# Fitting a helical minibinder to a VOC family protein

A phenylalanine sits near the end of a strand in the target, a VOC family protein from Actinomycetes, just ahead of a proline-glycine-proline turn. Around it lies a stretch of sheet with several small side chains, bordered by a lysine and an arginine. This is the site for a 90-residue minibinder. Every structure and outcome here is a computational prediction, and none has been tested in the laboratory.

Target sequence: MEKSIPPLNGLLGTKLPVRDLAGTCSWYSRVFGWEAVMEFPGPDGTIAGAAGRLPGANPTGLSFRANPAAQSQEGLELAIDISHREDLEAWLEHLDREGVPHSPVIDASVAWLVVLKDPEGHEIHLMTRERHGFDQTGRAGYGRTVAETPAV

Starting binder: SRRRRRFANSRAYRELAEKLRALIRANEGVDDELYEAAKKASGGDLEVLKELLEELYQEISKEVGEENEDKLDAAWWLIWRLVMLFEENQ

Modelled complex:
Amino acid sequence: MEKSIPPLNGLLGTKLPVRDLAGTCSWYSRVFGWEAVMEFPGPDGTIAGAAGRLPGANPTGLSFRANPAAQSQEGLELAIDISHREDLEAWLEHLDREGVPHSPVIDASVAWLVVLKDPEGHEIHLMTRERHGFDQTGRAGYGRTVAETPAV
Amino acid sequence: SRRRRRFANSRAYRELAEKLRALIRANEGVDDELYEAAKKASGGDLEVLKELLEELYQEISKEVGEENEDKLDAAWWLIWRLVMLFEENQ
């Protein structure tokens, strides 16, 4: 019998090991509006993990588990969906008010992009749904920040 | 604190706890018996269910030890799926 790919129901969620659980949860709540759904206490009642969600991500979870040996993984990124360029600009103002370092807006051929890191060093990409649709491969400034694009 | 609400020694709580532990041992997912046990123990109240499951998770972590990552992971995902299912039916 010919075999097909078995069915799946999307992404259940992610569970990220973090060295500072309370600090990470507080940061995601303050910066992104992350909401804890429940907490997972360890043997002594100290909270060992927290499961929750970003706004608009239901049912997919973003969760954190305490691990004193955790290290951020190079190349791991969370891509957060932003509707339009103007929404991305509002995000830059928000990040500035919250004191969160971030990149300038980056012209990524199919999207506008801002890059930042969480307190554990995980890379976060704010990517617009809005695309300019023009293939910029090979053009001067492709993949550079908008501020770094050469003047003519 | 939400941790002050307890249903100590109730039959419904014991049934929930037994079923949850059995599914964790078998590495199985949420079934109708677990869902109905959760509904009985919580009275259908999502926040009460979360409190009960936090207590059960702590008990399970004591029983299996924090080094038993496989069993703790199974408990974590089983509880998460149960809570999500409860949310959907609120």

The binder's helix 4 runs along target residues V37 to P43, a stretch that includes the phenylalanine, F40. Helix 5 lays W76, W77, I79 and W80 across the sheet and the neighbouring loop, while its D73 and E87 form salt bridges with the target's K15 and R53. Each mutant is built from the incumbent, the best design so far, and compared with it. Mutations always refer to the binder.

## Helix 5 across the sheet

The first mutant combines K71->A and M84->V. K71 has no lasting contact with the target, while M84 rests against the target's L12 and P59. Predicted binding is stronger, and this mutant becomes the incumbent. A71 stays clear, and V84 only grazes the target's R53 and P59, but W80 gains a hydrogen bond to the backbone of target L12 and a contact with target G61. The shorter valine may let the tryptophan settle, although the two mutations are not tested apart.

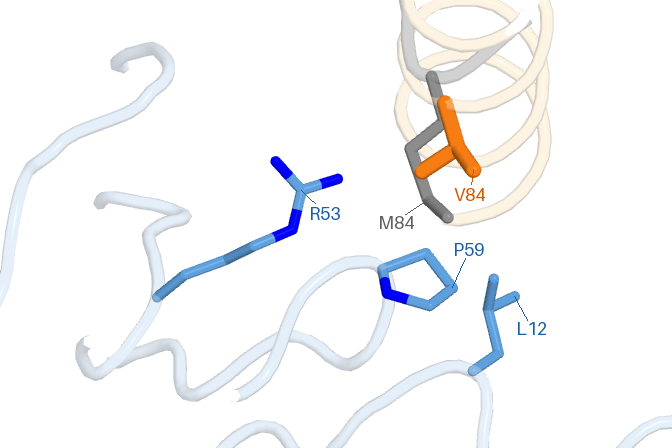
M84->V near target L12, R53 and P59, with the old side chain in gray, the new one in orange and target residues in blue. In every panel, a dashed line is a polar contact in that particular model; the text counts only contacts that most of the models share.

Next come D73->S, I79->T, W80->Y and E87->K. D73 and E87 hold the salt bridges, I79 meets the target's M38 and F40, and W80 spans its L12, V37, A51, R53 and G61. Computed binding goes down sharply, and the mutant cannot be placed reliably on the target. Removing both acids while shrinking nonpolar side chains plausibly costs too much at once.

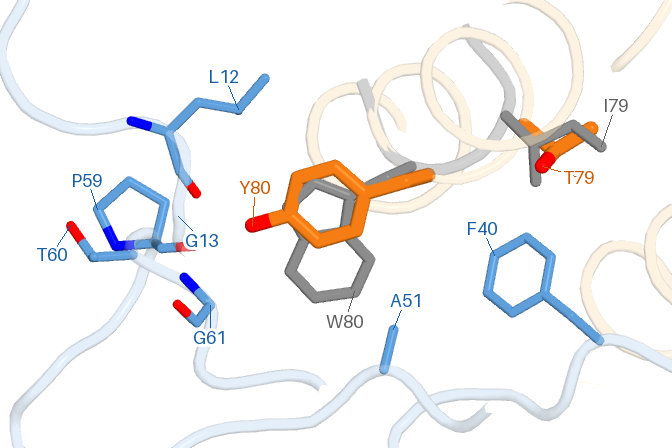
W80->Y and I79->T, laid onto the incumbent's pose, with target residues including L12, F40, A51 and G61.

## Helix 4, the proline turn and the outer surface

R4->A, E54->A, Q58->R and R81->A arrive together. R4 is away from the interface, and R81 leans on target L12. E54 touches target M38, E39 and P41 and hydrogen-bonds to the E39 backbone, close to that residue's negative charge. Q58 touches target P41 and bonds to the P43 backbone. This mutant is superior by the score and takes over as incumbent.

A54 retains only the P41 contact, while R58 keeps its predecessor's hydrogen bond and lies against both prolines. A81 just brushes L12, V84 now reaches it, and W77 extends to target G13 and T14. Relief of acid-acid repulsion and a closer seating of helix 5 are both plausible contributors.

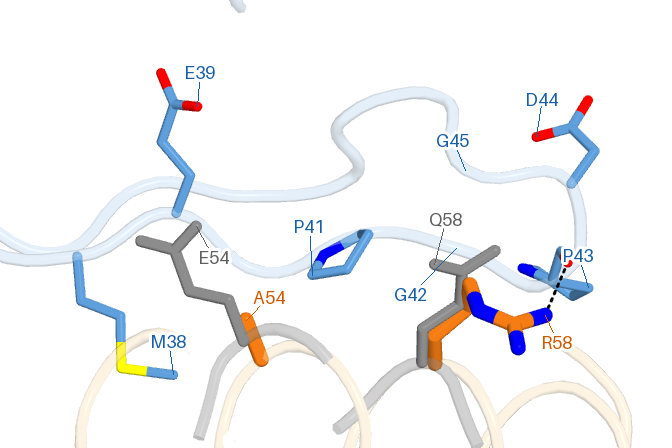
Q58->R and E54->A beside the target segment from M38 to G45.

The following mutant carries A54->P, Y57->L, R58->Y and S61->A. The old residues share the target's turn: A54 on P41, Y57 on F40 and P41, R58 on both prolines and S61 on P43. The combination is predicted to be harmful. P54 shifts to target M38 and F40, L57 keeps only F40, and Y58 meets P41 and G42. Positions 58, 61 and 62 all leave P43, and K50 loses its hydrogen bond to target V37. Proline, which lacks a backbone NH, may distort helix 4.

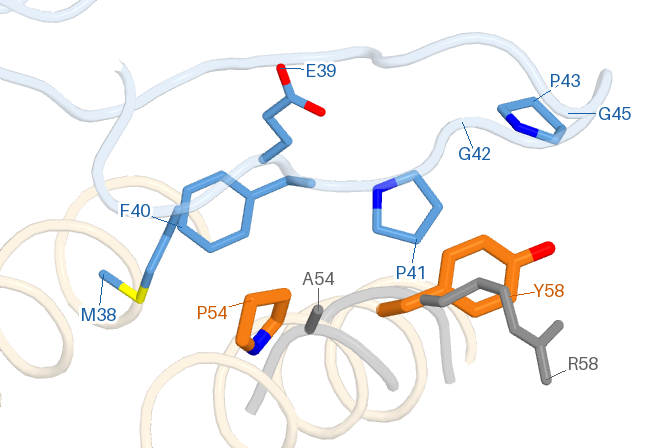
R58->Y and A54->P with target residues including M38, F40, P41 and P43.

R6->E and A22->E alter helices 1 and 2, where neither original residue steadily touches the target. The pair is predicted to be harmless, but with no gain the incumbent stays. Neither glutamate engages the target, which probably explains why the added negative charge matters so little.

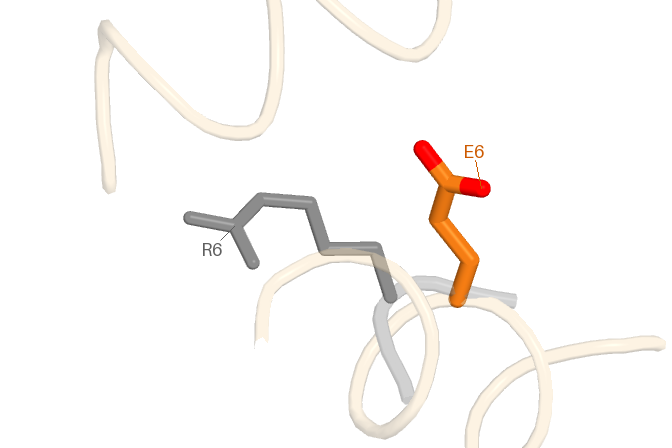
R6->E, with no target residue near enough to be drawn.

R58->I is paired with A81->L. The arginine covers the target's prolines and bonds to the P43 backbone, and the alanine skims target L12. Predicted binding is much weaker. I58 still touches both prolines but has no hydrogen bond, L81 is no better engaged than alanine, and V84 loses L12. Extra hydrophobic bulk seems to be of little use unless it fits.

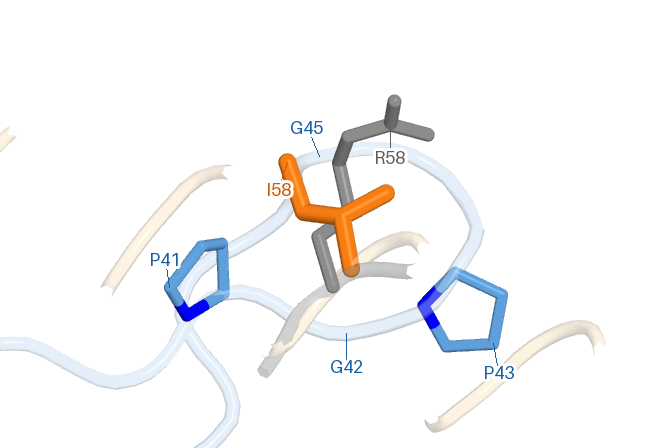
R58->I beside target P41, G42, P43 and G45.

## The methionine flank and the salt bridges

L53->H and I79->V both face the target's M38, which L53 touches lightly and I79 contacts along with F40. The mutant is far inferior by the score. Both new residues keep the same partners, yet W77 withdraws from target G13 and T14. A smaller side chain at 79 and a more polar one at 53 may change how the helices sit, but the local contacts do not explain so large a drop.

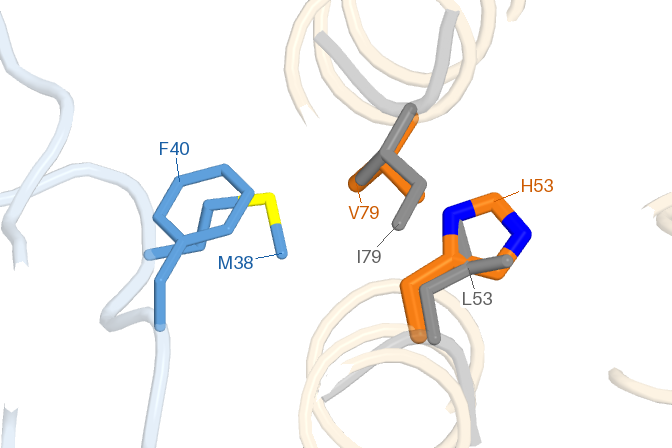
I79->V and L53->H next to target M38 and F40.

Another mutant brings L53->E, R58->K, K62->E and D73->Q. Beforehand, L53 grazes target M38, R58 and K62 touch target P43, and D73 pairs with target K15. Computed binding goes down steeply, leaving no trustworthy placement to inspect. Glutamine cannot form a salt bridge, and new acids on helix 4 may be repelled by the target's E39 and D44.

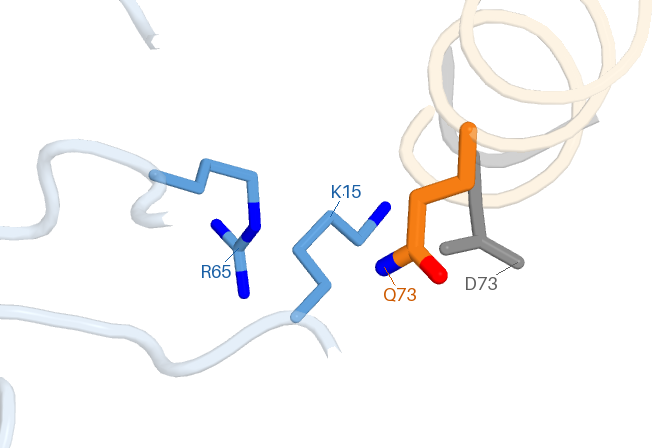
D73->Q, laid onto the incumbent's pose, with target K15 and R65.

R58->L, S61->G, I79->V and E88->D span both helices. R58 and S61 sit at the target's turn, I79 at its M38 and F40, and E88 at the fringe of its P59. The set is predicted to be very harmful. L58 meets the prolines without a hydrogen bond, G61 hardly reaches P43, V79 keeps its partners and D88 loses contact. W76 also leaves target A51, and W77 leaves target G13. Glycine may loosen helix 4, and valine may support the nearby tryptophans less well.

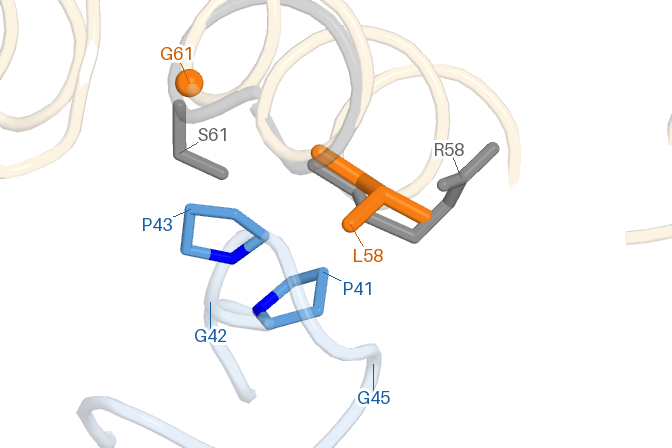
R58->L and S61->G along the target's P41, G42, P43 and G45.

L53->A and A81->F replace residues that make only glancing contact, with target M38 and L12 respectively. Predicted binding is weaker. A53 still brushes M38, and F81 lies properly against L12, but W77 loses target G13. The new ring may nudge its neighbour, or the missing leucine may have helped brace the binder.

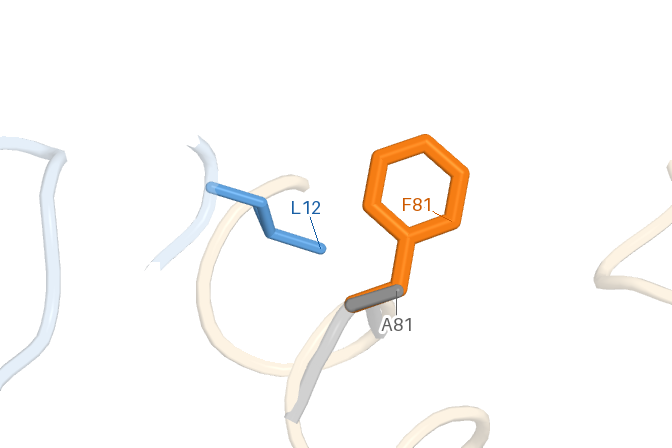
A81->F beside target L12.

Then come L53->F, E66->D, V83->S and E87->H. L53 skims target M38, V83 skims V37 and M38, E66 touches target P43, and E87 pairs with target R53. This mutant is markedly inferior by the score. F53 and S83 both contact M38 and D66 keeps P43, but H87 makes no lasting contact. W76 loses target A51, and W77 loses G13 and T14. The broken salt bridge and the less complete tryptophan contacts are likely costs.

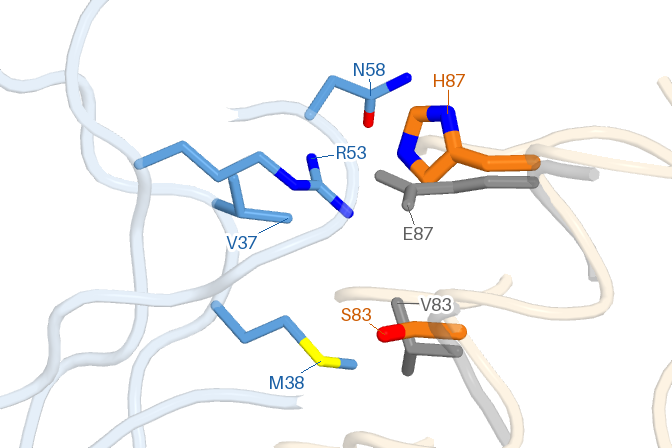
E87->H and V83->S with target V37, M38, R53 and N58.

## The patch beside the phenylalanine

W76->Y is accompanied by K50->N, L53->M and R58->E. W76 covers the target's K15, F40, G49, A50 and A51. K50 touches and hydrogen-bonds to target V37, L53 grazes target M38, and R58 spans the prolines. Computed binding goes down a long way.

Y76 keeps K15 and F40 and bonds to target S63, but uncovers G49 to A51. N50 preserves the backbone bond and M53 still grazes M38. E58 loses P43, and the binder's E66 now lies near the target's D44. Reduced coverage and more negative charge at the turn could both contribute.

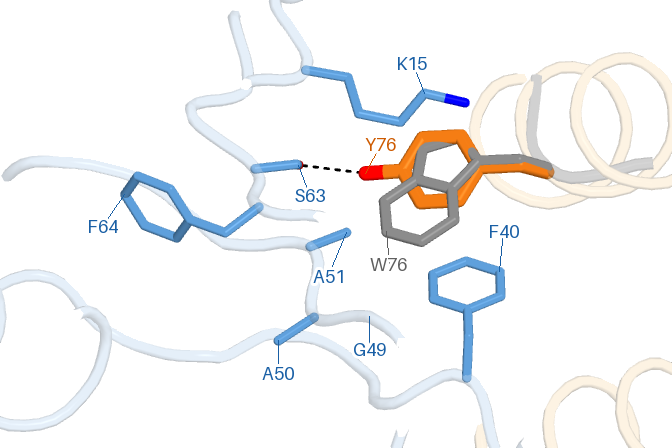
W76->Y among target residues including K15, F40, A51 and S63.

W76->F comes with L20->A, V48->E and A81->R. W76 has the broad footprint just described, A81 skims target L12, and L20 and V48 have no regular target partner. Predicted binding is about the same, so the incumbent remains. F76 touches target K15, F40, A51 and S63, while R81 rests on L12 and V84 loses it. A smaller nonpolar ring appears able to serve here, at least in this company.

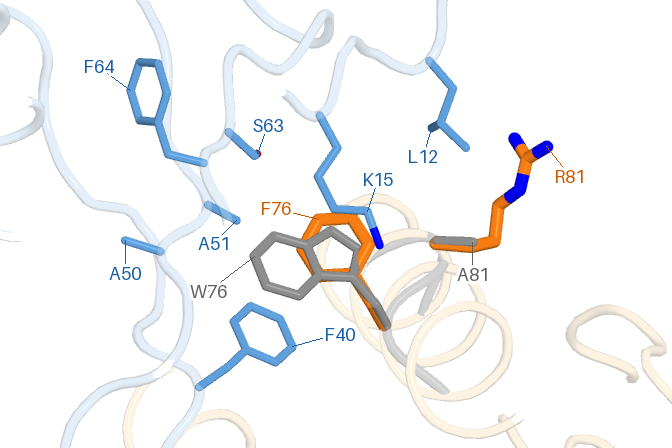
W76->F and A81->R with target residues including L12, K15, F40, A51 and S63.

## The rim and centre of the interface

A54->H and E87->M change a contact with target P41 and the salt bridge with target R53. The mutant is inferior by the score. H54 still touches only P41, M87 lies against target V37 and R53, and W77 loses target G13. Nonpolar contact may be a poor substitute for the charge pair, though the histidine could share responsibility.

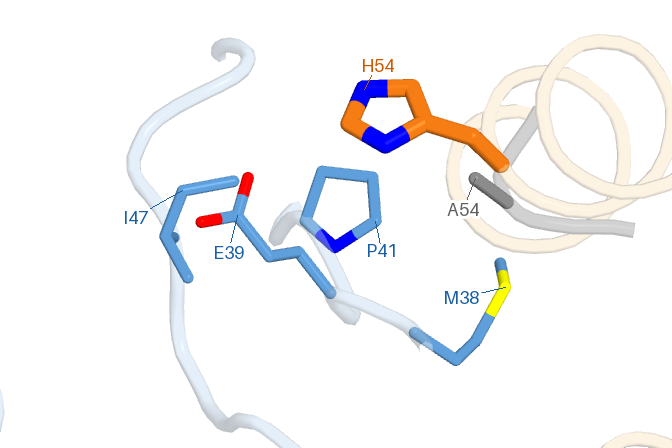
A54->H with target M38, E39, P41 and I47.

Y57->L, R58->V and S61->N alter the residues covering target F40 to P43, while E87->D shortens the partner of target R53. Predicted binding is far weaker. D87 keeps the salt bridge, and N61 touches P43 and bonds to the P41 backbone. However, L57 loses P41 and V58 loses P43, suggesting that a new hydrogen bond does not repay thinner coverage of the turn.

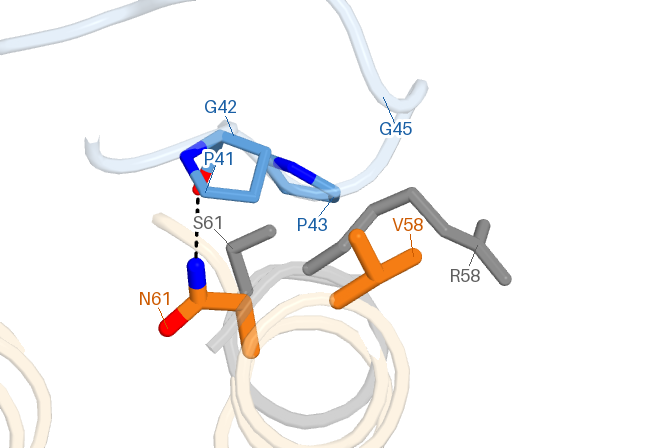
R58->V and S61->N beside target P41, G42, P43 and G45.

D73->A and A81->V affect the salt bridge to target K15 and a faint contact with target L12. Together they are predicted to be harmful. A73 and V81 only brush those partners, W77 loses target T14, and V84 loses L12. The missing charge pair is a likely cost, and valine, which suits helices less than alanine does, may add to it.

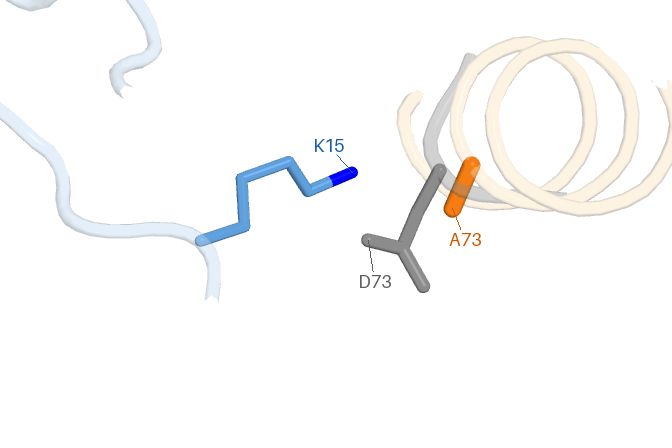
D73->A opposite target K15.

R58->M is combined with E88->R. R58 has its proline contacts and backbone bond, and E88 only just reaches target P59. Computed binding is essentially unchanged, and the incumbent stands. R88 makes no steady contact, while M58 covers both prolines without the hydrogen bond. That bond therefore looks dispensable, and a long, flexible side chain may matter more.

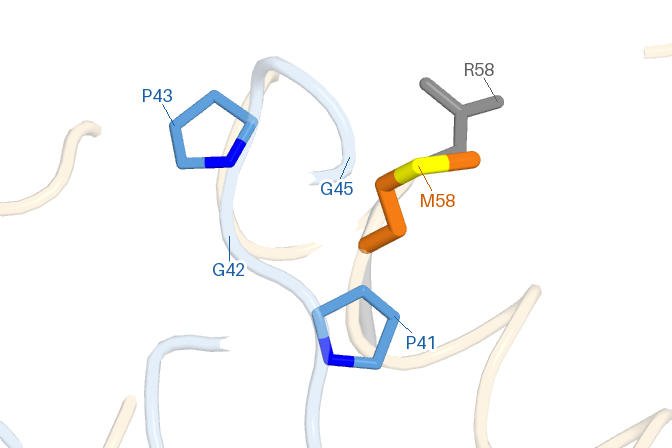
R58->M along the target's P41, G42, P43 and G45.

I79->V is joined by W80->M. I79 meets target M38 and F40, while W80 stretches from target L12 to R53 and G61 and bonds to the L12 backbone. Computed binding goes down. V79 keeps its partners, but M80 lies against target V37, M38, F40 and A51, giving up L12 and the hydrogen bond. W77 also loses target G13 and T14. Methionine probably cannot match the indole's breadth, and it has no NH to donate.

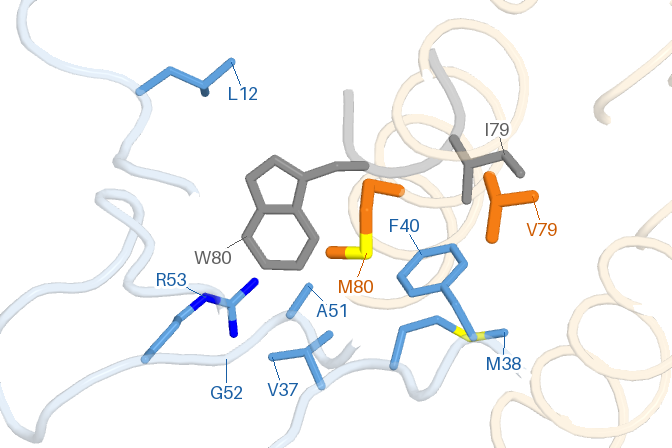
W80->M and I79->V among target residues including L12, V37, M38, F40 and A51.

## What this target wants

The best design overall is the third mutant, which carries R4->A, E54->A, Q58->R, K71->A, R81->A and M84->V. Its modelled interface is confident, and its predicted binding is much stronger than that of the starting binder.

Final binder: SRRARRFANSRAYRELAEKLRALIRANEGVDDELYEAAKKASGGDLEVLKELLAELYREISKEVGEENEDALDAAWWLIWALVVLFEENQ

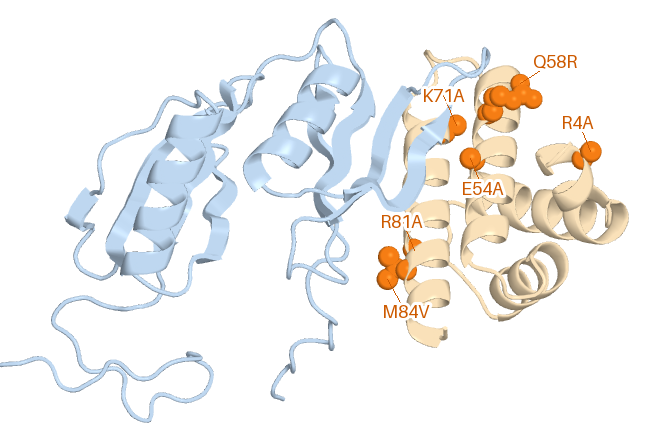
The whole final complex, with the target in pale blue, the binder in pale orange and side chains that differ from the start as orange spheres.

The predictions favor broad aromatic side chains on helix 5 over the target's small sheet residues and L12 loop. That means tryptophan at 80, W77 seated along target L12 to K15, and tryptophan or perhaps phenylalanine at 76. They also favor isoleucine at 79 against target M38 and F40, acids at 73 and 87 opposite target K15 and R53, valine at 84, and alanine or arginine at 81.

On helix 4, the favored pattern is K50 at the target's V37 backbone, L53 beside its M38, and a small, uncharged residue at 54 near its E39. Y57 covers the target's F40 and P41, and arginine or methionine at 58 spans its two prolines.

Because every mutant combines changes, the cautions are inferences. The predictions disfavor breaking either salt bridge, shrinking 79 or 80, and placing larger hydrophobic residues at 81. They also argue against branched or aromatic residues at 58, and against adding acids, proline or glycine to the face of helix 4 that meets the target.